Engineer: The target is a helix-turn-helix transcriptional regulator from Cystobacterineae, or possibly one domain of it: MATRKSPHTHGRSEVRTRKDLAPAIKRELKRLGRRLRELRTERGLSQEEAAEIMGIHPKSMPRLEGGSTNPTVATLVAAAVAFKVPLRDLFPDIEEEVPGK

The starting binder is a nanobody: EVQLVESGGGLVQPGGSLRLSCAASGFTFDIFGMSWVRQAPGKGLEWIGRIGPKGGTDYNPSLKSLVTISRDNSKNTLYLQMNSLRAEDTATYYCARFVTSDLNGDGIWGQGTTVTVSS

The two are predicted to dock like this:
Amino acid sequence: MATRKSPHTHGRSEVRTRKDLAPAIKRELKRLGRRLRELRTERGLSQEEAAEIMGIHPKSMPRLEGGSTNPTVATLVAAAVAFKVPLRDLFPDIEEEVPGK
Amino acid sequence: EVQLVESGGGLVQPGGSLRLSCAASGFTFDIFGMSWVRQAPGKGLEWIGRIGPKGGTDYNPSLKSLVTISRDNSKNTLYLQMNSLRAEDTATYYCARFVTSDLNGDGIWGQGTTVTVSS
Repeated sequence: MATRKSPHTHGRSEVRTRKDLAPAIKRELKRLGRRLRELRTERGLSQEEAAEIMGIHPKSMPRLEGGSTNPTVATLVAAAVAFKVPLRDLFPDIEEEVPGK
Repeated sequence: EVQLVESGGGLVQPGGSLRLSCAASGFTFDIFGMSWVRQAPGKGLEWIGRIGPKGGTDYNPSLKSLVTISRDNSKNTLYLQMNSLRAEDTATYYCARFVTSDLNGDGIWGQGTTVTVSS
């Protein structure tokens, strides 16, 4: 398969590959997963019950909470609506966390 | 403020039935799992069961034949139906906003309603 290069976009972000971002993406997916678990457990829901009110497949909830899947914006909106929180509450401010966490 | 208020307790004869209610306020009731827990005099807490937002229930196996948990999301109310009551069912009954059989949670409980099963 011939490689199709993409040389004509803009500067610094062009040279960053998806492989470059993999550790940061994995970290953010884990943080999101933990936050979703918090919201679910605070509401006393099983993973199946949370998936039901979100309107997603039951197998998706364990994957989301484990950080093993990259959700769409639609999935994030479904969580925010289902748990009755603003969308931003899925991504709490990390600047105040204790170093090393 | 989050509040859970139980009602419907009282004196009932052995073999009788009783329905307890729990009125919820201050939170979005229809997206929370809810639980019933009881404490007999001089004993520890005993988890009775839970009900999810869409009505799925789980019960303590020891109590499953005696109790039915239901909810009315339009009235923000949780119910516990108890049948074939015996003296050992005498207890204070609490509703709680939490579901685990280990009683882990955010500590949101009602004040309780007392059921006494006696001739």

Where on the target does it sit?

Analyst: The site includes the target's helical residues Glu42, Arg43, Glu49, Glu52, Ile53, Ala82 and Phe83, and its loop residues Gly44, Leu45 and Lys84. Numbering runs sequentially along each chain and follows no antibody scheme. All structures and outcomes here are computed predictions, not assay measurements.

Engineer: Taking the starting design as the current lead, what does T28A in CDR1 do?

Analyst: It is predicted to stabilize the complex greatly, and the mutant becomes the current lead. The binder's Thr28 rests against the target's Lys84, and Ala28 keeps that contact. Nearby, the binder's Asp30 gains a salt bridge to the same lysine. The smaller side chain may give the opposite charges room to meet, so the benefit could come through a neighbour.

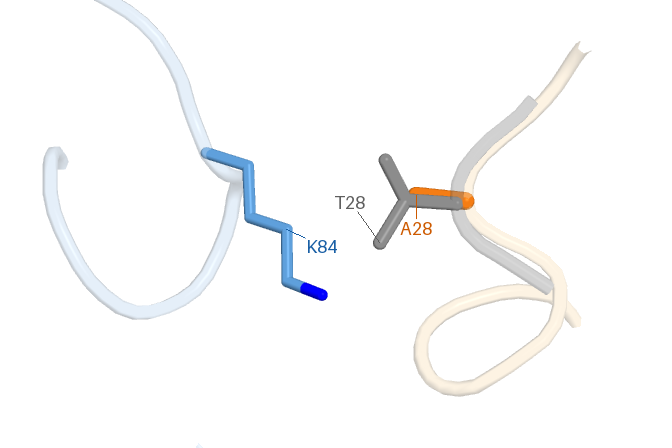
T28A beside the target's Lys84, with the old side chain in gray, the new one in orange and target residues in blue. Dashes in these pictures mark polar contacts in a single prediction; some don't hold up in repeat predictions, and the text doesn't count them.

Engineer: What about G33P, in the same loop?

Analyst: That mutant scores below the current lead, so glycine stays. The binder's Gly33 makes a backbone-to-backbone hydrogen bond with the target's Arg43. Proline touches the target's Gly44 and Leu45 but loses that bond. It has no amide hydrogen to donate and it restricts the backbone, either of which could account for the loss.

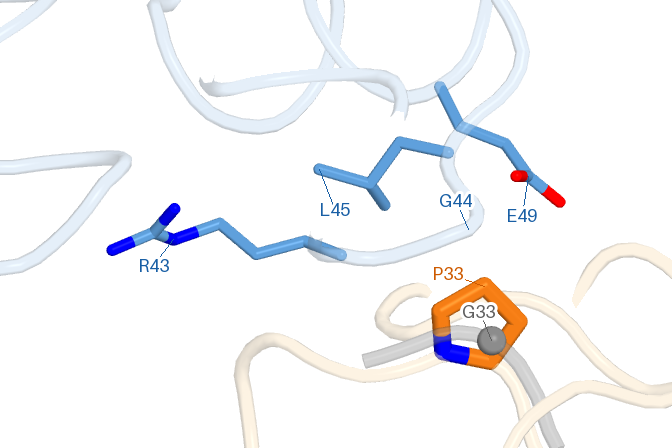
G33P with the target's Arg43, Gly44, Leu45 and Glu49.

Engineer: How does F98T in CDR3 fare?

Analyst: It scores above the current lead and is carried forward alongside T28A. The binder's Phe98 lies against the target's Gly44, whereas Thr98 contacts Arg43 as well. A compact side chain probably fits this end of the target's helix more closely than an aromatic ring does.

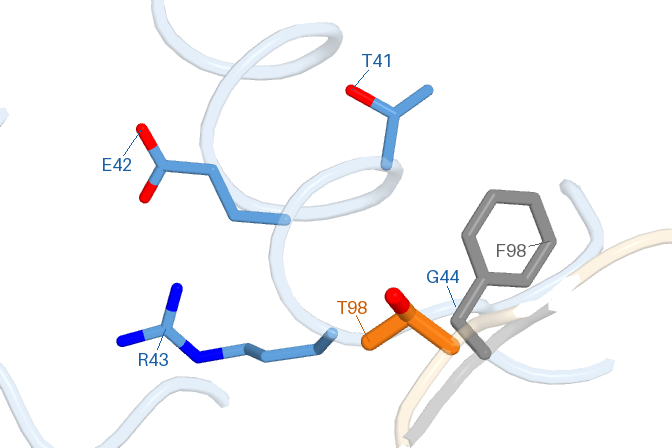
F98T with the target's Thr41, Glu42, Arg43 and Gly44.

Engineer: What happens with G52N in CDR2?

Analyst: The mutation is predicted to destabilize the complex severely and is dropped. The binder's Gly52 only grazes the target's Glu49, while Asn52 presses against it and forms a hydrogen bond. Those added contacts don't explain the decline. One possibility is that the loop needs the small size or backbone freedom of glycine.

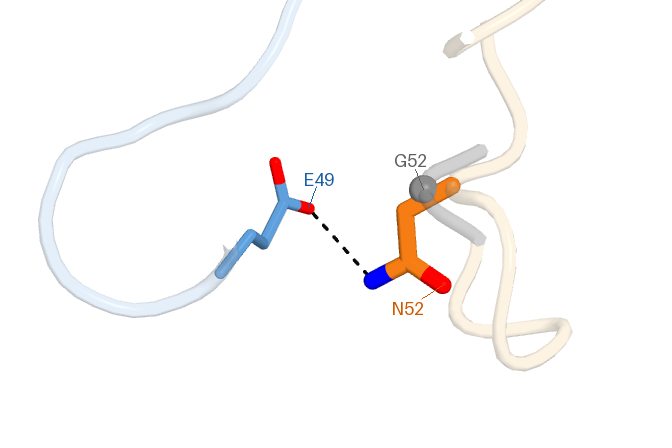
G52N beside the target's Glu49.

Engineer: And I31T in CDR1?

Analyst: It scores about level with the current lead, which keeps Ile31. Either side chain sits against the target's Phe83 and Lys84, and threonine adds a hydrogen bond to the target's Arg43. That polar gain may be offset by having less hydrophobic surface to offer the phenylalanine ring.

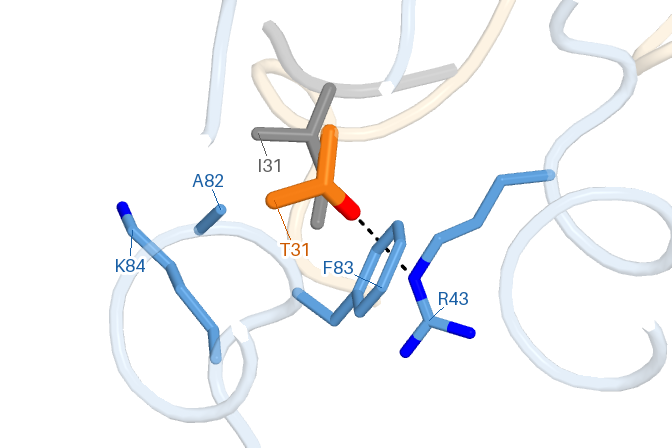
I31T with the target's Arg43, Ala82, Phe83 and Lys84.

Engineer: How does G52I in CDR2 compare?

Analyst: It scores far below the current lead and is set aside. Glycine's light touch on the target's Glu49 gives way to a mutant with no reliably predicted placement, so there are no new contacts to interpret. A bulky, branched side chain may crowd the interface or distort the loop.

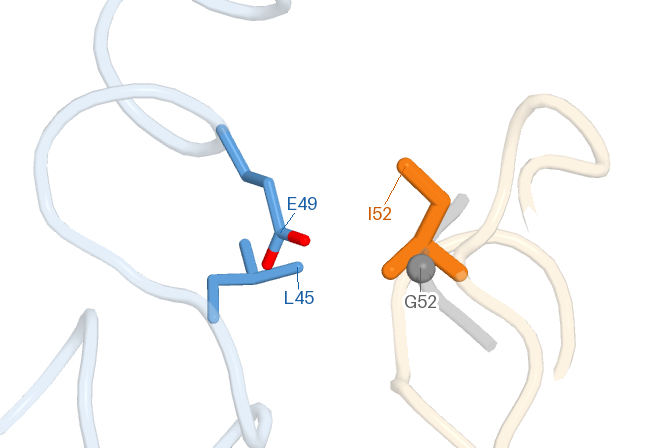
G52I with the target's Leu45 and Glu49.

Engineer: What does an aromatic ring do in CDR1, with I31F?

Analyst: It is predicted to destabilize the complex strongly, so isoleucine remains. The binder's Ile31 nestles against the target's Phe83 and Lys84, but with phenylalanine the binding arrangement becomes uncertain. Both side chains are hydrophobic, which suggests that the ring's size or shape is the difficulty.

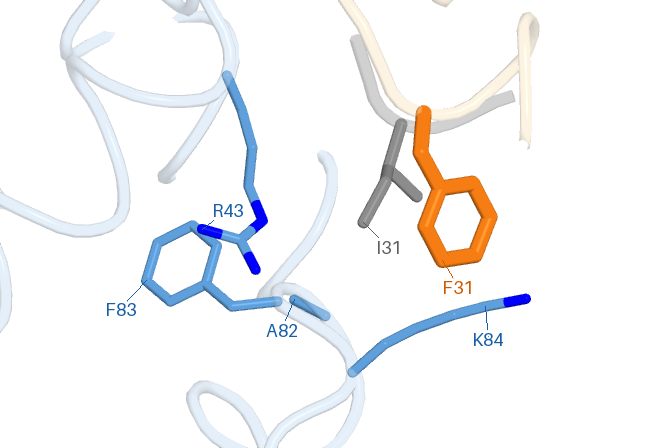
I31F with the target's Arg43, Ala82, Phe83 and Lys84.

Engineer: Where does K54T, in CDR2, come out?

Analyst: Predicted stability is essentially unchanged, and the current lead keeps lysine. The binder's Lys54 lies along the target's Glu52 and Ile53. Threonine no longer reaches that isoleucine, but it stays against the glutamate and hydrogen-bonds to it. The trade looks even, and a positive charge seems dispensable here despite the acidic neighbour.

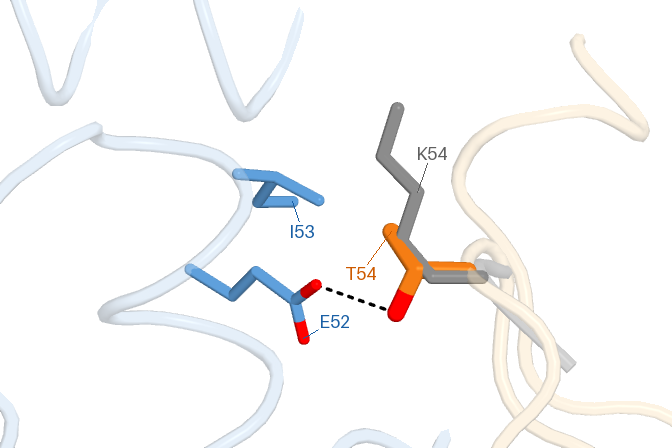
K54T with the target's Glu52 and Ile53.

Engineer: What is the prediction for G33I in CDR1?

Analyst: This mutant scores far below the current lead and is not kept. Like glycine, Ile33 makes the backbone hydrogen bond to the target's Arg43. It adds contact with the target's Gly44 and Leu45, and the binder's Ile31 now touches Arg43 too. However, the binder's Arg50 loses its hydrogen bond to the backbone of the target's Gly44. The added bulk may disturb a polar interaction worth more than the new packing.

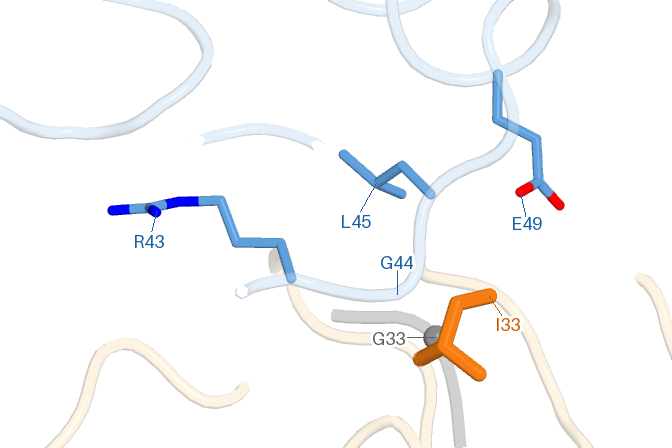
G33I with the target's Arg43, Gly44, Leu45 and Glu49.

Engineer: And D106E in CDR3?

Analyst: It is predicted to destabilize the complex, so aspartate stays. The binder's Asp106 just brushes the target's Glu42, and Glu106 has no consistent contact with the target. So marginal a contact explains little, though the longer acidic side chain might be repelled by the target's glutamate or fit its own loop less well.

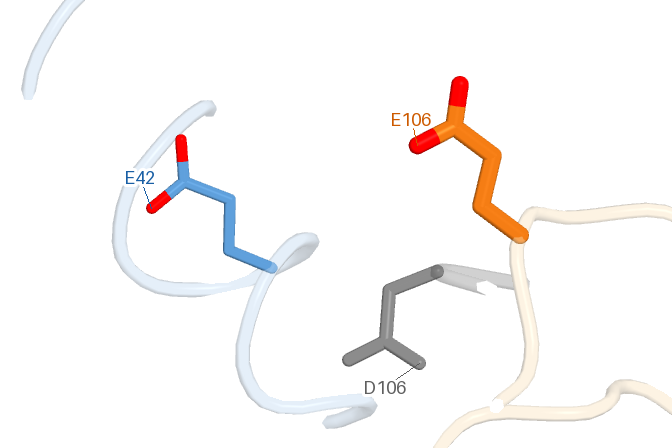
D106E near the target's Glu42.

Engineer: What comes of G52S in CDR2?

Analyst: It scores far below the current lead, which retains Gly52. Serine settles against the target's Glu49, which glycine hardly reaches. Since even this small side chain is costly, as asparagine and isoleucine are, the position may lack room for any side chain, or may need a backbone conformation that glycine adopts most easily.

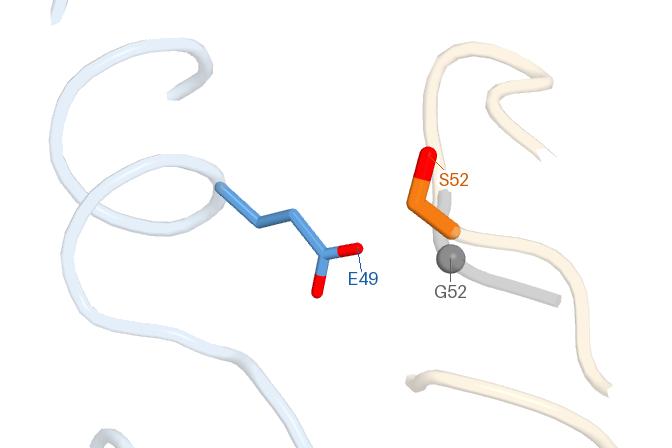
G52S beside the target's Glu49.

Engineer: How about I31V in CDR1?

Analyst: The mutant scores below the current lead and is left behind. Valine keeps isoleucine's contact with the target's Lys84 but loses the one with Phe83. Threonine, similar in size to valine, keeps the Phe83 contact and scores level, so reaching that ring plausibly matters, although threonine's hydrogen bond may also contribute.

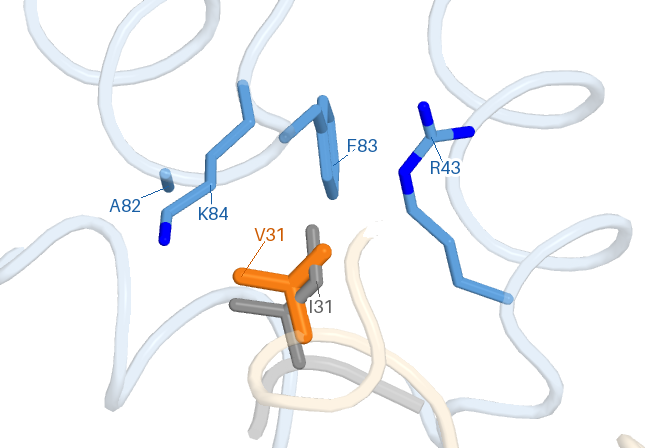
I31V with the target's Arg43, Ala82, Phe83 and Lys84.

Engineer: What does R50M do in CDR2?

Analyst: It is predicted to destabilize the complex greatly, and arginine is retained. The binder's Arg50 forms a salt bridge with the target's Glu49 and a hydrogen bond to the backbone of the target's Gly44. The methionine mutant cannot be placed with confidence. Methionine is long but has neither the charge nor the hydrogen-bond donors of arginine, so the mutation probably removes an anchor.

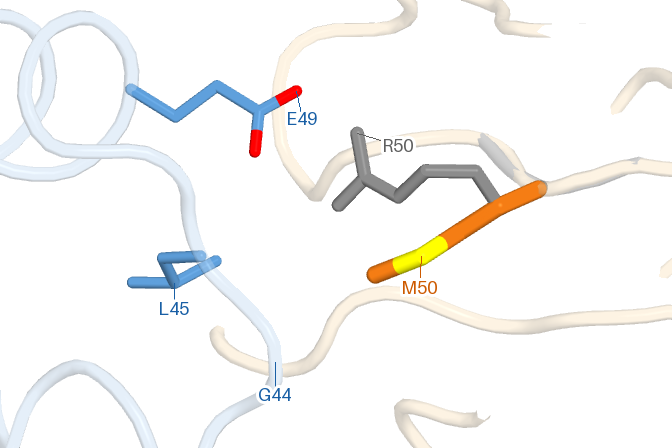
R50M laid onto the earlier design's pose, with the target's Gly44, Leu45 and Glu49.

Engineer: And G52Q, in that same loop?

Analyst: It scores far below the current lead, so glycine stays again. Where the binder's Gly52 skims the target's Glu49, glutamine yields no dependable model of the complex. A longer, more flexible polar side chain apparently does not relieve the problem, which fits a need for glycine itself.

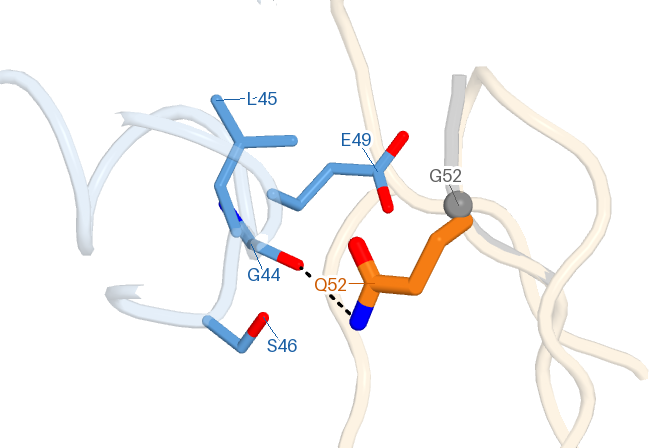
G52Q with the target's Gly44, Leu45, Ser46 and Glu49.

Engineer: How does T98Y in CDR3 turn out?

Analyst: The mutation is predicted to destabilize the complex sharply, and Thr98 is kept. Threonine contacts the target's Arg43 and Gly44, while tyrosine touches only Gly44, as the original phenylalanine does. The binder's Lys54 also loses contact with the target's Ile53. A large ring here may shift the nanobody enough to loosen packing in another loop.

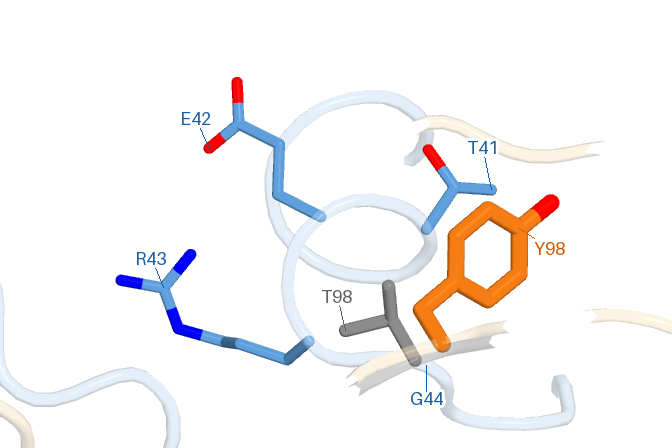
T98Y with the target's Thr41, Glu42, Arg43 and Gly44.

Engineer: What about G56S in CDR2?

Analyst: It is predicted to stabilize the complex, and this mutant becomes the current lead. The binder's Gly56 scarcely meets the target's Glu49, whereas Ser56 hydrogen-bonds to it. The binder's Pro53 also regains a contact with that glutamate seen in the starting design. A hydroxyl is a good partner for a carboxylate, and binder position 56 seems able to accommodate one where position 52 cannot.

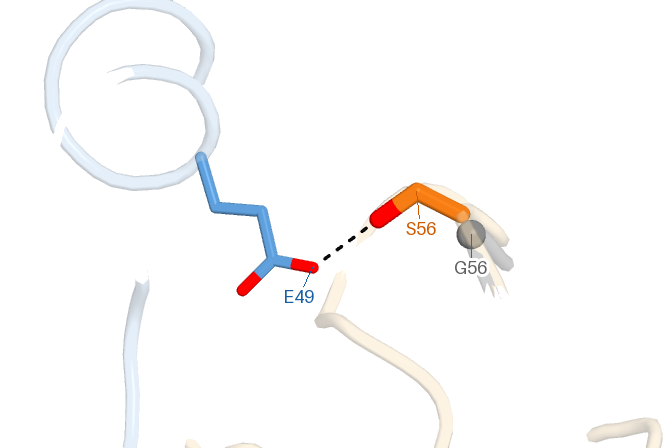
G56S beside the target's Glu49.

Engineer: How does G33V in CDR1 compare with that?

Analyst: It scores about the same as the current lead, so Gly33 remains. Valine preserves the backbone hydrogen bond to the target's Arg43 and adds packing against its Gly44 and Leu45, while the binder's Pro53 loses contact with the target's Glu49. These changes may cancel. Unlike isoleucine, valine leaves the binder's Arg50 bonded to the target's Gly44, though the two mutants also differ at binder position 56.

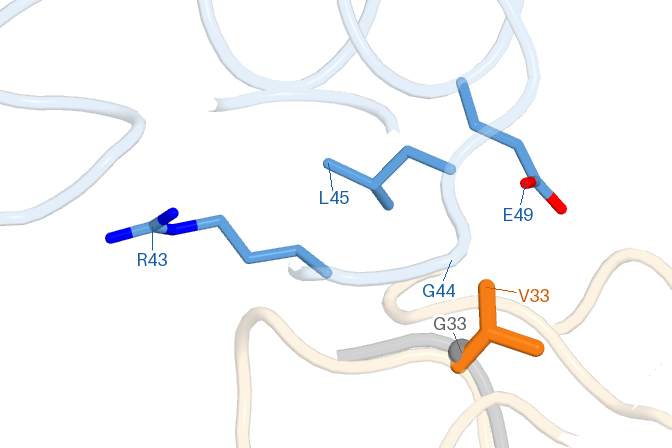
G33V with the target's Arg43, Gly44, Leu45 and Glu49.

Engineer: And a polar side chain there, with G33N?

Analyst: That scores below the current lead and is not adopted. Asn33 keeps the backbone bond to the target's Arg43 and touches its Gly44. In the binder's CDR2, however, Arg50 loses its hydrogen bond to that glycine, and the target's Glu49 loses both the packing from Pro53 and the hydrogen bond from Ser56. A replacement at binder position 33 seems tolerable only if the bonds to the target's backbone survive.

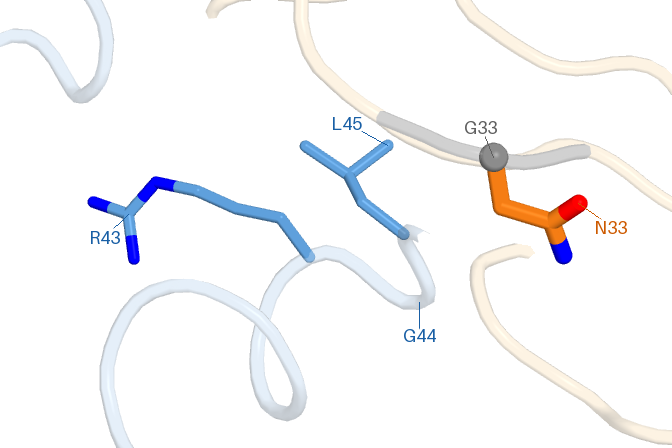
G33N with the target's Arg43, Gly44 and Leu45.

Engineer: Which design ranks highest overall?

Analyst: T28A/G56S/F98T, which scores far above the starting design and has a confidently predicted interface. Its sequence is: EVQLVESGGGLVQPGGSLRLSCAASGFAFDIFGMSWVRQAPGKGLEWIGRIGPKGSTDYNPSLKSLVTISRDNSKNTLYLQMNSLRAEDTATYYCARTVTSDLNGDGIWGQGTTVTVSS

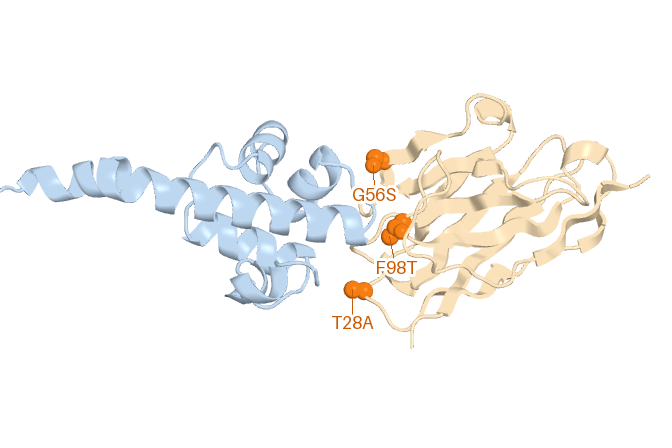
The whole final complex, with the target in pale blue, the binder in pale orange and the T28A/G56S/F98T side chains as orange spheres.

Engineer: So what does this target want from a binder?

Analyst: The predictions favor polar anchoring on the target's Arg43 and Gly44 backbone and its Glu49 side chain. The binder's Gly33 bonds to Arg43, its Arg50 bridges Gly44 and Glu49, and its Ser56 offers Glu49 a hydroxyl. A compact threonine at binder position 98 fits against the same Arg43 and Gly44, while the binder's Pro53 covers the target's Leu45, Glu49 and Ile53.

Around the target's Phe83 and Lys84, they favor a binder with a small residue at 28, a salt bridge from Asp30, and isoleucine or threonine at 31. Binder position 54 accepts lysine or threonine, and 33 tolerates valine as well as glycine.

In the binder, the predictions argue against replacing Gly52, removing the charged group of Arg50, or lengthening Asp106. They also disfavor aromatic rings at 31 or 98, valine at 31, and proline, isoleucine or asparagine at 33. An added contact appears to help predicted binding only when the surrounding interactions and the shape of the loop can accommodate it.